The target is a TfoX/Sxy family protein from Cyanobacteriota, or possibly one domain of it. Its binding site consists mostly of loops and strands, where aromatic and methionine side chains lie among lysines and other polar groups.

Target sequence: MDPEKVRFRDEMVRCLNQVAPVTARGMFGGYGLYCEGVMFALIAYNTLYFKVDDGNRQDYIDAGMGPFVYEGKGKPIQMSYYQLPETVLNEVPLLAEWVEKSHAAGRRAKQGKKGKRQKAKGRKQIQD

The starting design is a helical minibinder of 63 residues: SSIEKDVRNFLELAFDGESPEKIKRALERIVKKTGLSPEAVLKKYFKNKKMIKEILEIVREAQ

Predicted starting complex, target first:
Amino acid sequence: MDPEKVRFRDEMVRCLNQVAPVTARGMFGGYGLYCEGVMFALIAYNTLYFKVDDGNRQDYIDAGMGPFVYEGKGKPIQMSYYQLPETVLNEVPLLAEWVEKSHAAGRRAKQGKKGKRQKAKGRKQIQD
Amino acid sequence: SSIEKDVRNFLELAFDGESPEKIKRALERIVKKTGLSPEAVLKKYFKNKKMIKEILEIVREAQ
């Protein structure tokens, strides 16, 4: 029951839909943002974060952006989502590029690359 | 250390919106190592009651 959260969600989804088909789903008091079934972003504390891995992390570091940090009962845990710079949000061609990179990072994470790749012919499925 | 790594992995899966089955398996790994119930594991490592409730619902629906 926080109309500001809903307004922020709607504004972010509207902006992102300029470059990709994006939907929001409620998650732990915030929102997960999905494109074609892949979660590539999240909203927490009225702040927009994009999925990051080795493929795009440097872009965020260069922009002075940091990770979403989860605070539990132990040591704070840096999540693999970094705050999106406002300059990127406000420039459609740049937003399209950064959305695509985070969507790719989300696809890699969904494939379960944390362990060994055991998919038969894993190389062939990507060459095309 | 080993449990801490499992907790981190579980949290990343949950925040990545992964399938309920993957989230459940990651939680069960911690349950097995600690001997605690799923709810007790979540209460031991997490503060937010709303988040704990949501995770338990995800895991319950993973059948």

Binder helix 1 meets target Phe28, Tyr70, Met79 and their neighbours. Helix 3 and the following loop reach target Lys73, while helix 4 rests against target Phe28 and Tyr70. All structures and outcomes here are computed rather than measured, with a model's score judging each interface. Each variant is compared with the parent sequence, meaning the best design so far, and substitutions always refer to the binder.

What happens with Phe15→Arg and Arg60→Lys? Phe15, in helix 1, nestles among target Met27, Phe28, Phe68, Tyr70 and Met79, whereas Arg60, in helix 4, makes no lasting contact.

Prediction: The variant ranks far worse, and the model cannot place it reliably. The likelier cause is a charge entering a hydrophobic cluster, though the two substitutions are not tested separately.

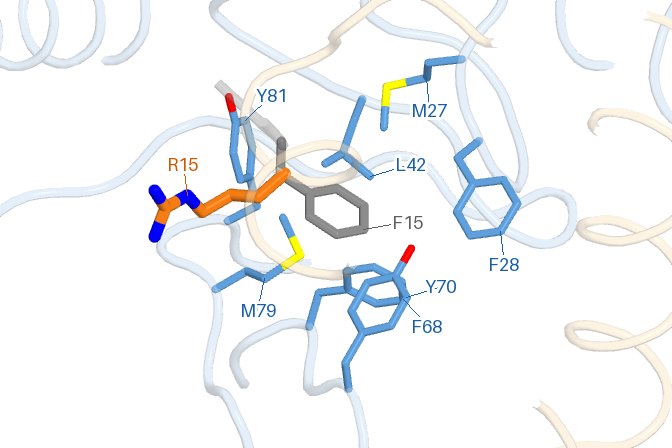
Phe15→Arg near target Phe28, Tyr70 and Met79, with the old side chain gray, the new one orange and target residues blue. The close-ups each come from a single predicted structure, whose polar contacts are dashed; the description keeps to bonds found in a majority of the models.

How do Glu12→Gln and Phe15→Tyr fare? Both sit in helix 1, with Glu12 against target Met79 and Phe15 in the hydrophobic cluster.

Prediction: This variant is superior by the score and becomes the parent sequence. Tyr15 keeps the same partners, and Gln12 hydrogen-bonds to the backbone and side chain of target Ser80, although binder Arg8 loses its hydrogen bond to the target Gln78 backbone. Adding polar contacts while preserving the ring may explain the gain.

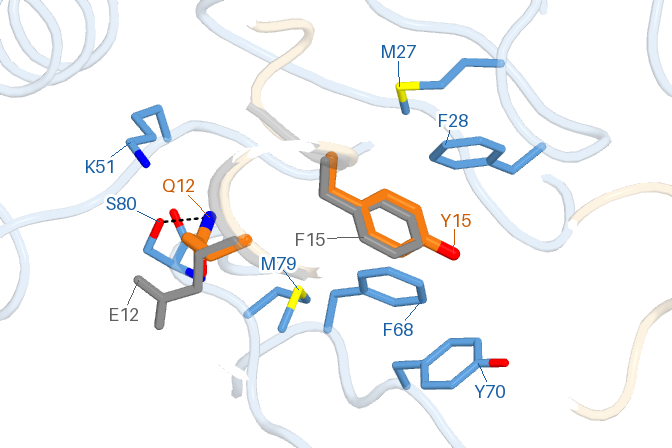
Phe15→Tyr and Glu12→Gln with target Phe28, Tyr70, Met79 and Ser80.

What follows from Tyr15→Val and Glu54→Met? Tyr15 occupies the cluster, while Glu54, in helix 4, leans on target Phe28 and hydrogen-bonds to its backbone.

Prediction: The pair ranks far worse, with no dependable binding arrangement. Valine is probably too short to replace the ring, and methionine cannot reproduce glutamate's hydrogen bond.

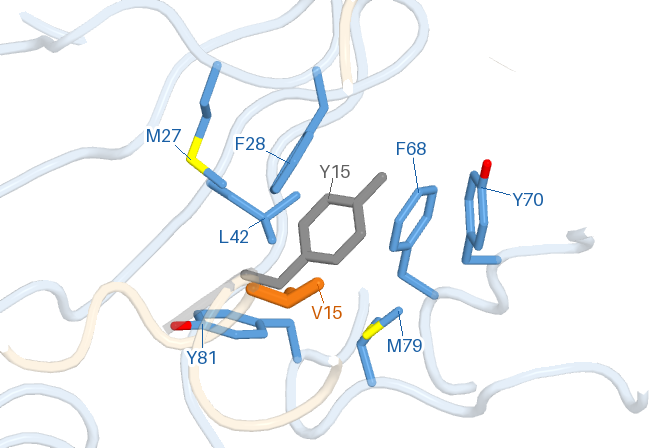
Tyr15→Val among target Met27, Phe28, Phe68 and Tyr70.

How does the design respond to Asp16→Leu and Gly17→Trp? Asp16 ends helix 1, forming a salt bridge with target Lys51 and a hydrogen bond with target Tyr81. Gly17, in the next loop, grazes target Tyr34 and Met39.

Prediction: It is greatly inferior by the score, and its placement is uncertain. Leucine can make neither polar interaction, and tryptophan may crowd a turn suited to glycine.

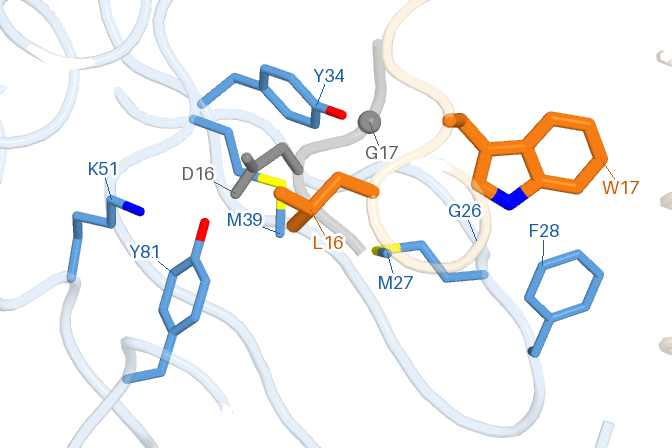
Asp16→Leu and Gly17→Trp beside target Tyr34, Met39, Lys51 and Tyr81.

What do Leu11→Ile and Glu54→Pro do? Leu11, in helix 1, contacts target Tyr70, Ile77 and Met79, and Glu54 bonds to the backbone of target Phe28.

Prediction: Together they rank far worse, and no convincing complex emerges. Proline gives up the hydrogen-bonding side chain and may distort helix 4, while isoleucine, branched close to the backbone, may fit differently from leucine.

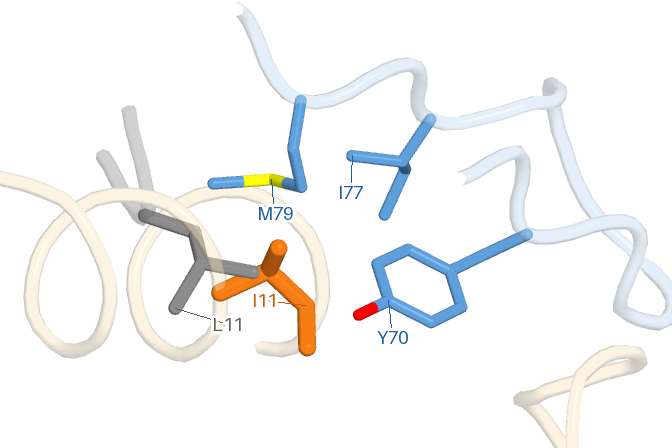
Leu11→Ile facing target Tyr70, Ile77 and Met79.

Where does a variant with Glu18→Asp and Phe46→Asp rank? Both are loop positions: Glu18 brushes target Lys110 and Lys113, and Phe46 lies against target Tyr70.

Prediction: It ranks far worse and has no well-defined position on the target. Position 18 keeps its charge, so the stronger suspect is the carboxylate replacing a nonpolar ring at 46.

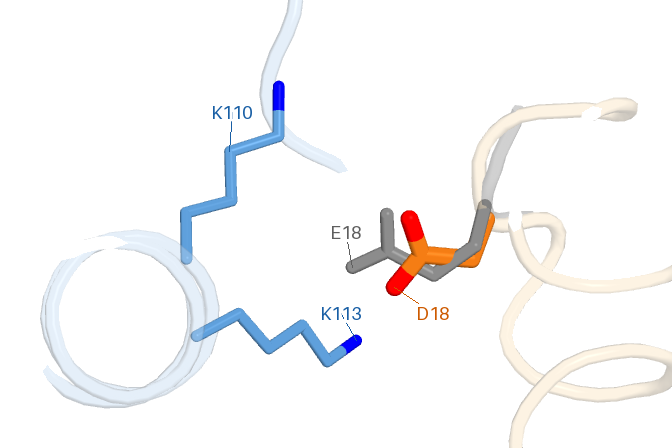
Glu18→Asp near target Lys110 and Lys113, overlaid on the parent's pose.

What is the effect of Leu11→Val and Tyr15→Phe? These helix 1 residues share target Tyr70 and Met79 as partners.

Prediction: The variant is inferior by the score. Both new side chains keep their predecessors' partners, but binder Gln12 trades its bonds with target Ser80 for one to the target Gln78 backbone. Binder Glu4 gains contact with target Lys75, and binder Asp16 a salt bridge with target Lys113. These additions apparently do not offset the shorter side chain, missing hydroxyl or rearranged hydrogen bonds.

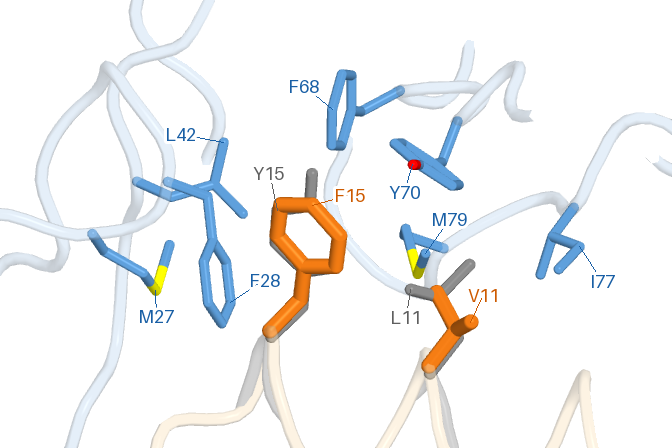
Tyr15→Phe and Leu11→Val with target Phe28, Tyr70, Ile77 and Met79.

What about Leu11→Met and Tyr15→Arg? In the parent sequence, these two residues cover the target's nonpolar surface from Phe28 to Ile77.

Prediction: The ranking is far worse, and the model finds no trustworthy fit. Arginine again seems poorly matched to the cluster, although methionine's share of the loss is unknown.

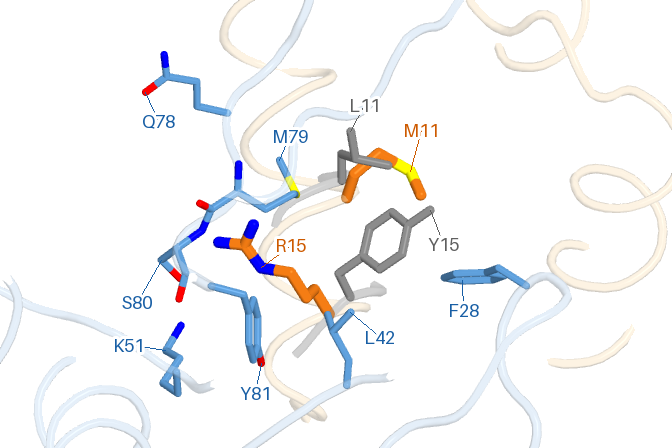
Tyr15→Arg and Leu11→Met overlaid on the parent's pose, near target Phe28, Met79 and Tyr81.

How do Tyr15→Arg and Glu54→Tyr compare with the parent sequence? Both original residues touch target Phe28, from helices 1 and 4 respectively.

Prediction: By the score they are far inferior, leaving the binding geometry unresolved. A ring at 54 apparently cannot compensate for losing both the ring at 15 and glutamate's hydrogen bond.

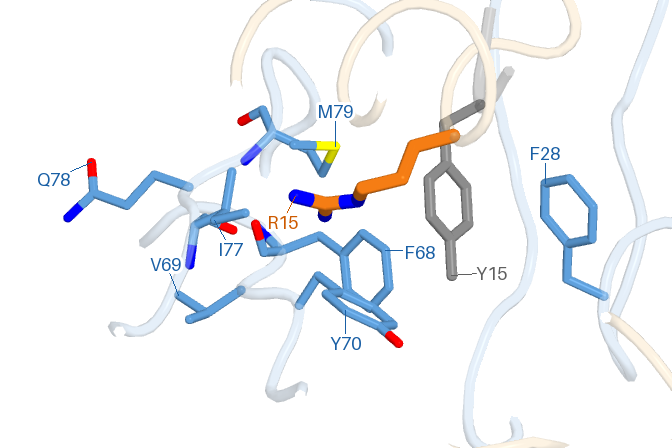
Tyr15→Arg overlaid on the parent's pose, beside target Phe28, Phe68, Tyr70 and Met79.

What comes of Gly17→Ile and Met51→Leu? Gly17 lightly touches target Tyr34 and Met39, while binder Met51, in helix 4, presses against target Phe28 and Tyr70.

Prediction: This variant ranks far worse and cannot be positioned with confidence. The loop may need glycine's small size and flexibility, or branched leucine may fit the two rings less well than pliable methionine.

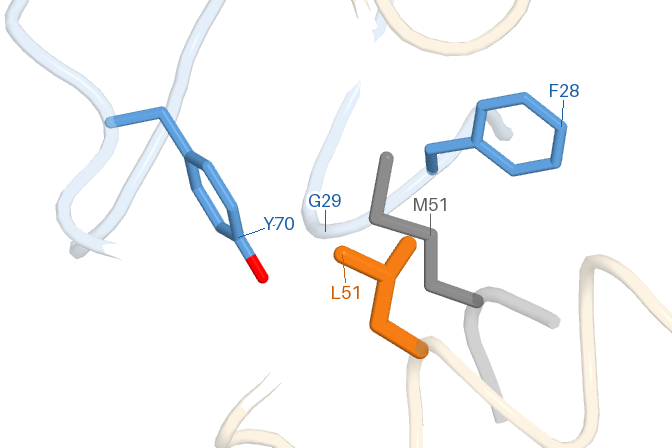
Met51→Leu next to target Phe28, Gly29 and Tyr70.

How does Leu13→Glu combine with Tyr15→Phe? Leu13, in helix 1, rests on target Lys113, and Tyr15 sits in the cluster.

Prediction: The combination ranks worse. Glu13 only skims the lysine and forms no salt bridge, while Phe15 retains the ring's partners. Both variants that restore phenylalanine fall behind, which suggests a preference for tyrosine, but neither isolates it and the contacts reveal no role for the hydroxyl.

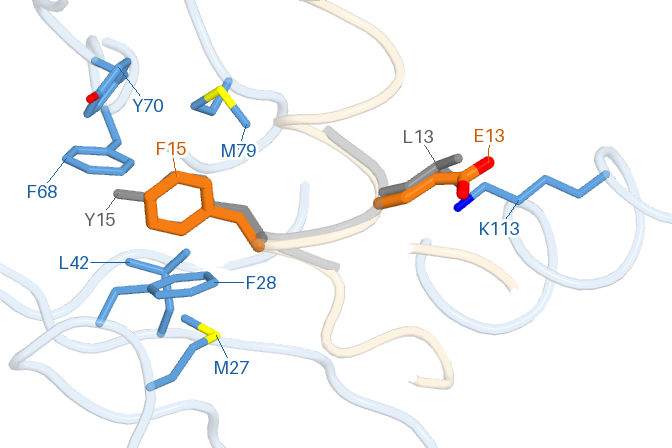
Tyr15→Phe and Leu13→Glu with target Phe28, Tyr70 and Lys113.

What results from Arg8→Phe and Met51→Gly? Arg8, in helix 1, lies along target Ile77, and Met51 contacts target Phe28 and Tyr70.

Prediction: The result is far inferior by the score, without a reliable complex. Glycine removes the side chain that meets both rings and tends to loosen helices, which could account for the drop, though Phe8 may contribute.

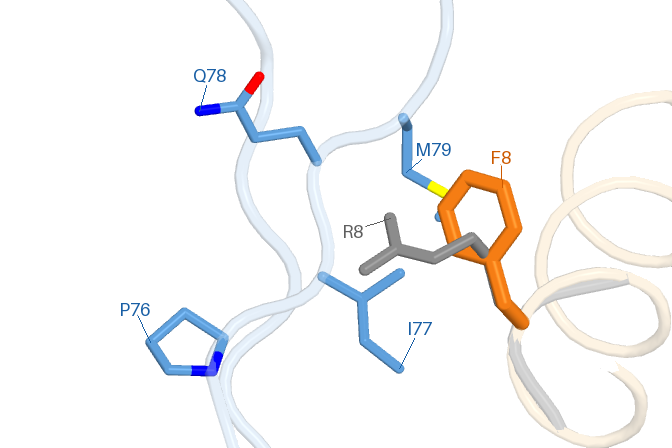
Arg8→Phe overlaid on the parent's pose, near target Pro76, Ile77 and Gln78.

What happens with Tyr45→His and Ile58→Leu? Tyr45, in helix 3, shares a backbone-to-backbone hydrogen bond with target Lys73. Ile58, in helix 4, has no consistent target partner.

Prediction: The variant ranks about the same, and the parent sequence is kept. His45 preserves the bond and Leu58 remains without a regular contact. The tolerance is plausible, since a backbone bond needs no particular side chain.

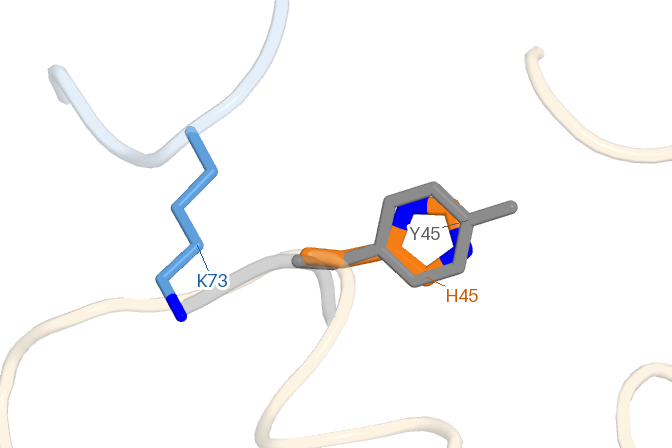
Tyr45→His beside target Lys73.

How do Leu11→Arg and Asp16→Val fare? Leu11 touches target Tyr70, Ile77 and Met79, while Asp16 pairs with target Lys51 and Tyr81.

Prediction: They rank far worse, and the model settles on no clear arrangement. The chemistry is probably mismatched twice, with a charge facing nonpolar surface and a nonpolar group facing lysine.

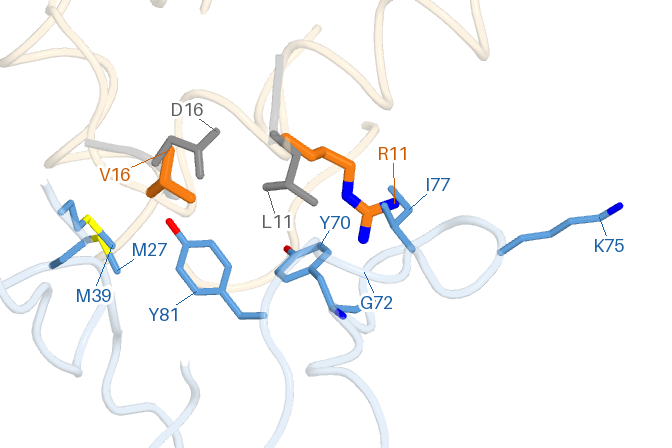
Asp16→Val and Leu11→Arg overlaid on the parent's pose, with target Tyr70, Ile77 and Tyr81.

What do Tyr45→Phe and Phe46→Ile bring? Tyr45 makes the backbone bond to target Lys73, and Phe46, in the adjoining loop, leans on target Tyr70.

Prediction: The variant ranks better, and both substitutions pass into the parent sequence. Phe45 keeps the backbone bond, Ile46 only brushes target Tyr70 and Lys73, and binder Leu11 loses contact with target Ile77. These contacts do not explain the improvement.

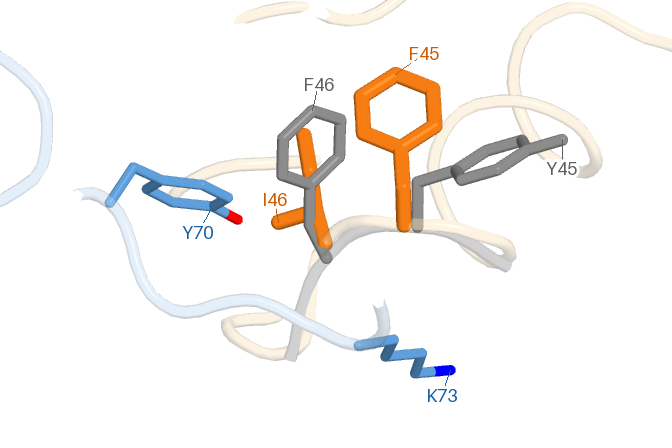
Tyr45→Phe and Phe46→Ile near target Tyr70 and Lys73.

What follows from Phe45→Ile and Ile46→Trp? Phe45 bonds through its backbone to target Lys73, and Ile46 sits at the fringe of target Tyr70 and Lys73.

Prediction: This pair is greatly inferior by the score, with no credible placement. Tryptophan may be too bulky here, or losing the ring at 45 may shift the backbone that meets the target.

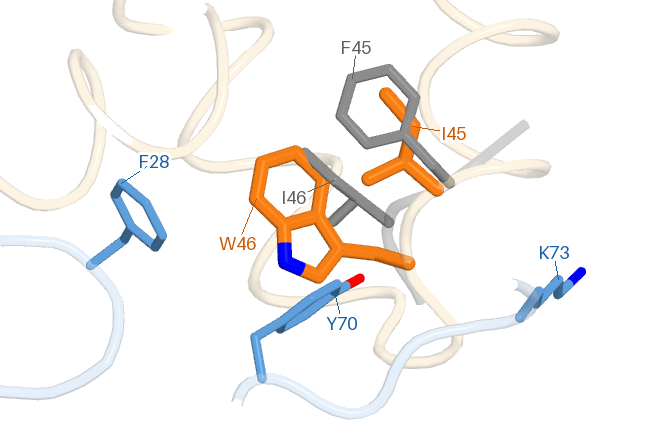
Phe45→Ile and Ile46→Trp with target Phe28, Tyr70 and Lys73.

How does the design respond to Met51→Lys and Ile55→Trp? Both helix 4 residues contact target Phe28, and Met51 also reaches target Tyr70.

Prediction: It ranks far worse, and the modelled complex is unreliable. A charge and a much larger side chain probably disrupt the close nonpolar fit around target Phe28.

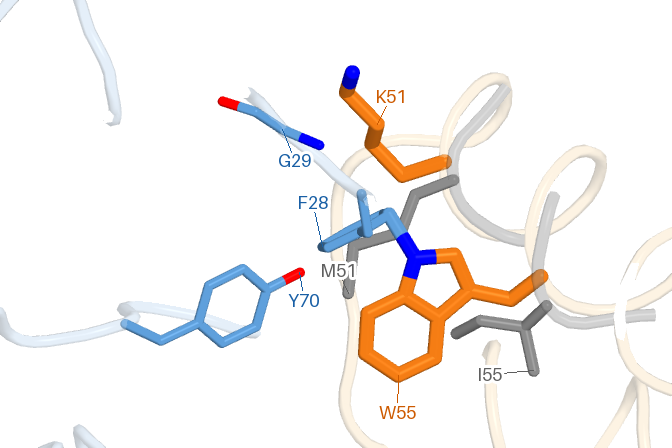
Met51→Lys and Ile55→Trp facing target Phe28, Gly29 and Tyr70.

What is the effect of Asp16→Glu and Lys47→Asn? Asp16 engages target Lys51 and Tyr81, while binder Lys47, in a loop, lies along target Gly72 and Lys73.

Prediction: The variant is far inferior by the score. Glu16 keeps the salt bridge but hydrogen-bonds to target Ser80 instead of Tyr81, and binder Gln12 loses its bonds to that serine. Asn47 retains only target Lys73. The longer acid may upset the polar network, although reduced contact at 47 could also matter.

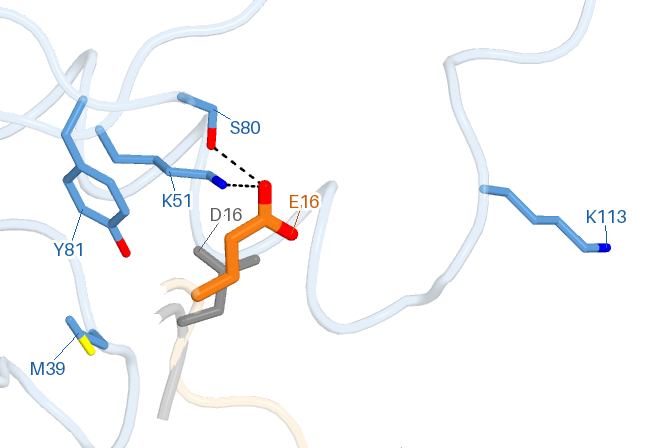
Asp16→Glu among target Lys51, Ser80 and Tyr81.

Where do Tyr15→Leu and Asp16→Asn rank? Tyr15 spans the hydrophobic cluster, and Asp16 links to target Lys51 and Tyr81.

Prediction: They rank far worse. Leu15 reaches target Phe28, Tyr70 and Met79 but misses Met27 and Phe68. Asn16 lacks the salt bridge, instead touching target Met79 and Tyr81 and hydrogen-bonding to Ser80 and, through its own backbone, Tyr81. Binder Leu11 and Gln12 gain contact with target Ile77, while Gln12 lets go of target Ser80. The new contacts seem a poor exchange for the ring, the charge and those hydrogen bonds.

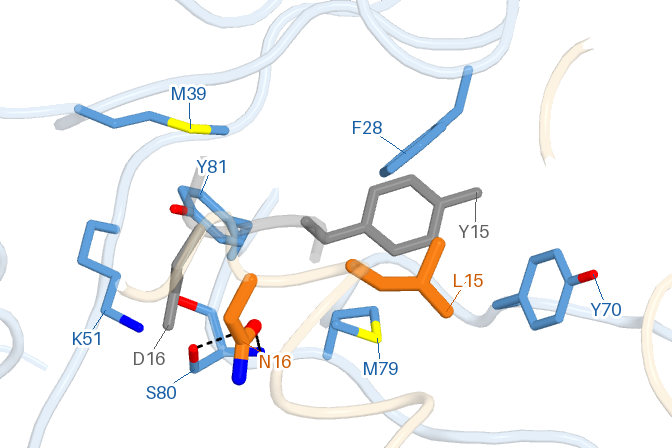
Tyr15→Leu and Asp16→Asn with target Phe28, Lys51, Tyr70, Ser80 and Tyr81.

The best design overall carries Glu12→Gln, Phe15→Tyr, Tyr45→Phe and Phe46→Ile. It ranks far better than the starting design, and its interface is predicted with confidence.

Final sequence: SSIEKDVRNFLQLAYDGESPEKIKRALERIVKKTGLSPEAVLKKFIKNKKMIKEILEIVREAQ

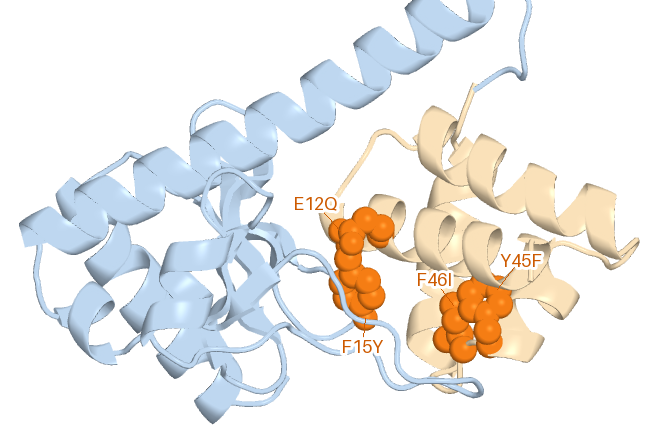
The whole final complex, with the target pale blue, the binder pale orange and side chains that differ from the start as orange spheres.

For this target, the predictions favor an aromatic ring at binder position 15, apparently best as tyrosine, spanning target Met27, Phe28, Phe68, Tyr70 and Met79. Nonpolar binder residues Leu11, Ala14, Met51 and Ile55 complete the cover over target Phe28 and Tyr70. Around this core, the favored design has a short acid at 16 for target Lys51 and Tyr81, glutamine at 12 for target Ser80, and glutamate at 54 for the backbone of target Phe28. Binder positions 43 and 45 hold target Lys73 through their backbones, with Lys47 alongside. Several rings are tolerated at 45, where phenylalanine paired with Ile46 ranks best.

Because the substitutions come in pairs, lessons about single positions remain inferences. With that limit, the predictions favor keeping charges out of binder positions 11, 15, 46 and 51, avoiding smaller aliphatic residues at 15 and tryptophan at 46 or 55, preserving Gly17 and Met51, and changing neither the length nor the charge of Asp16.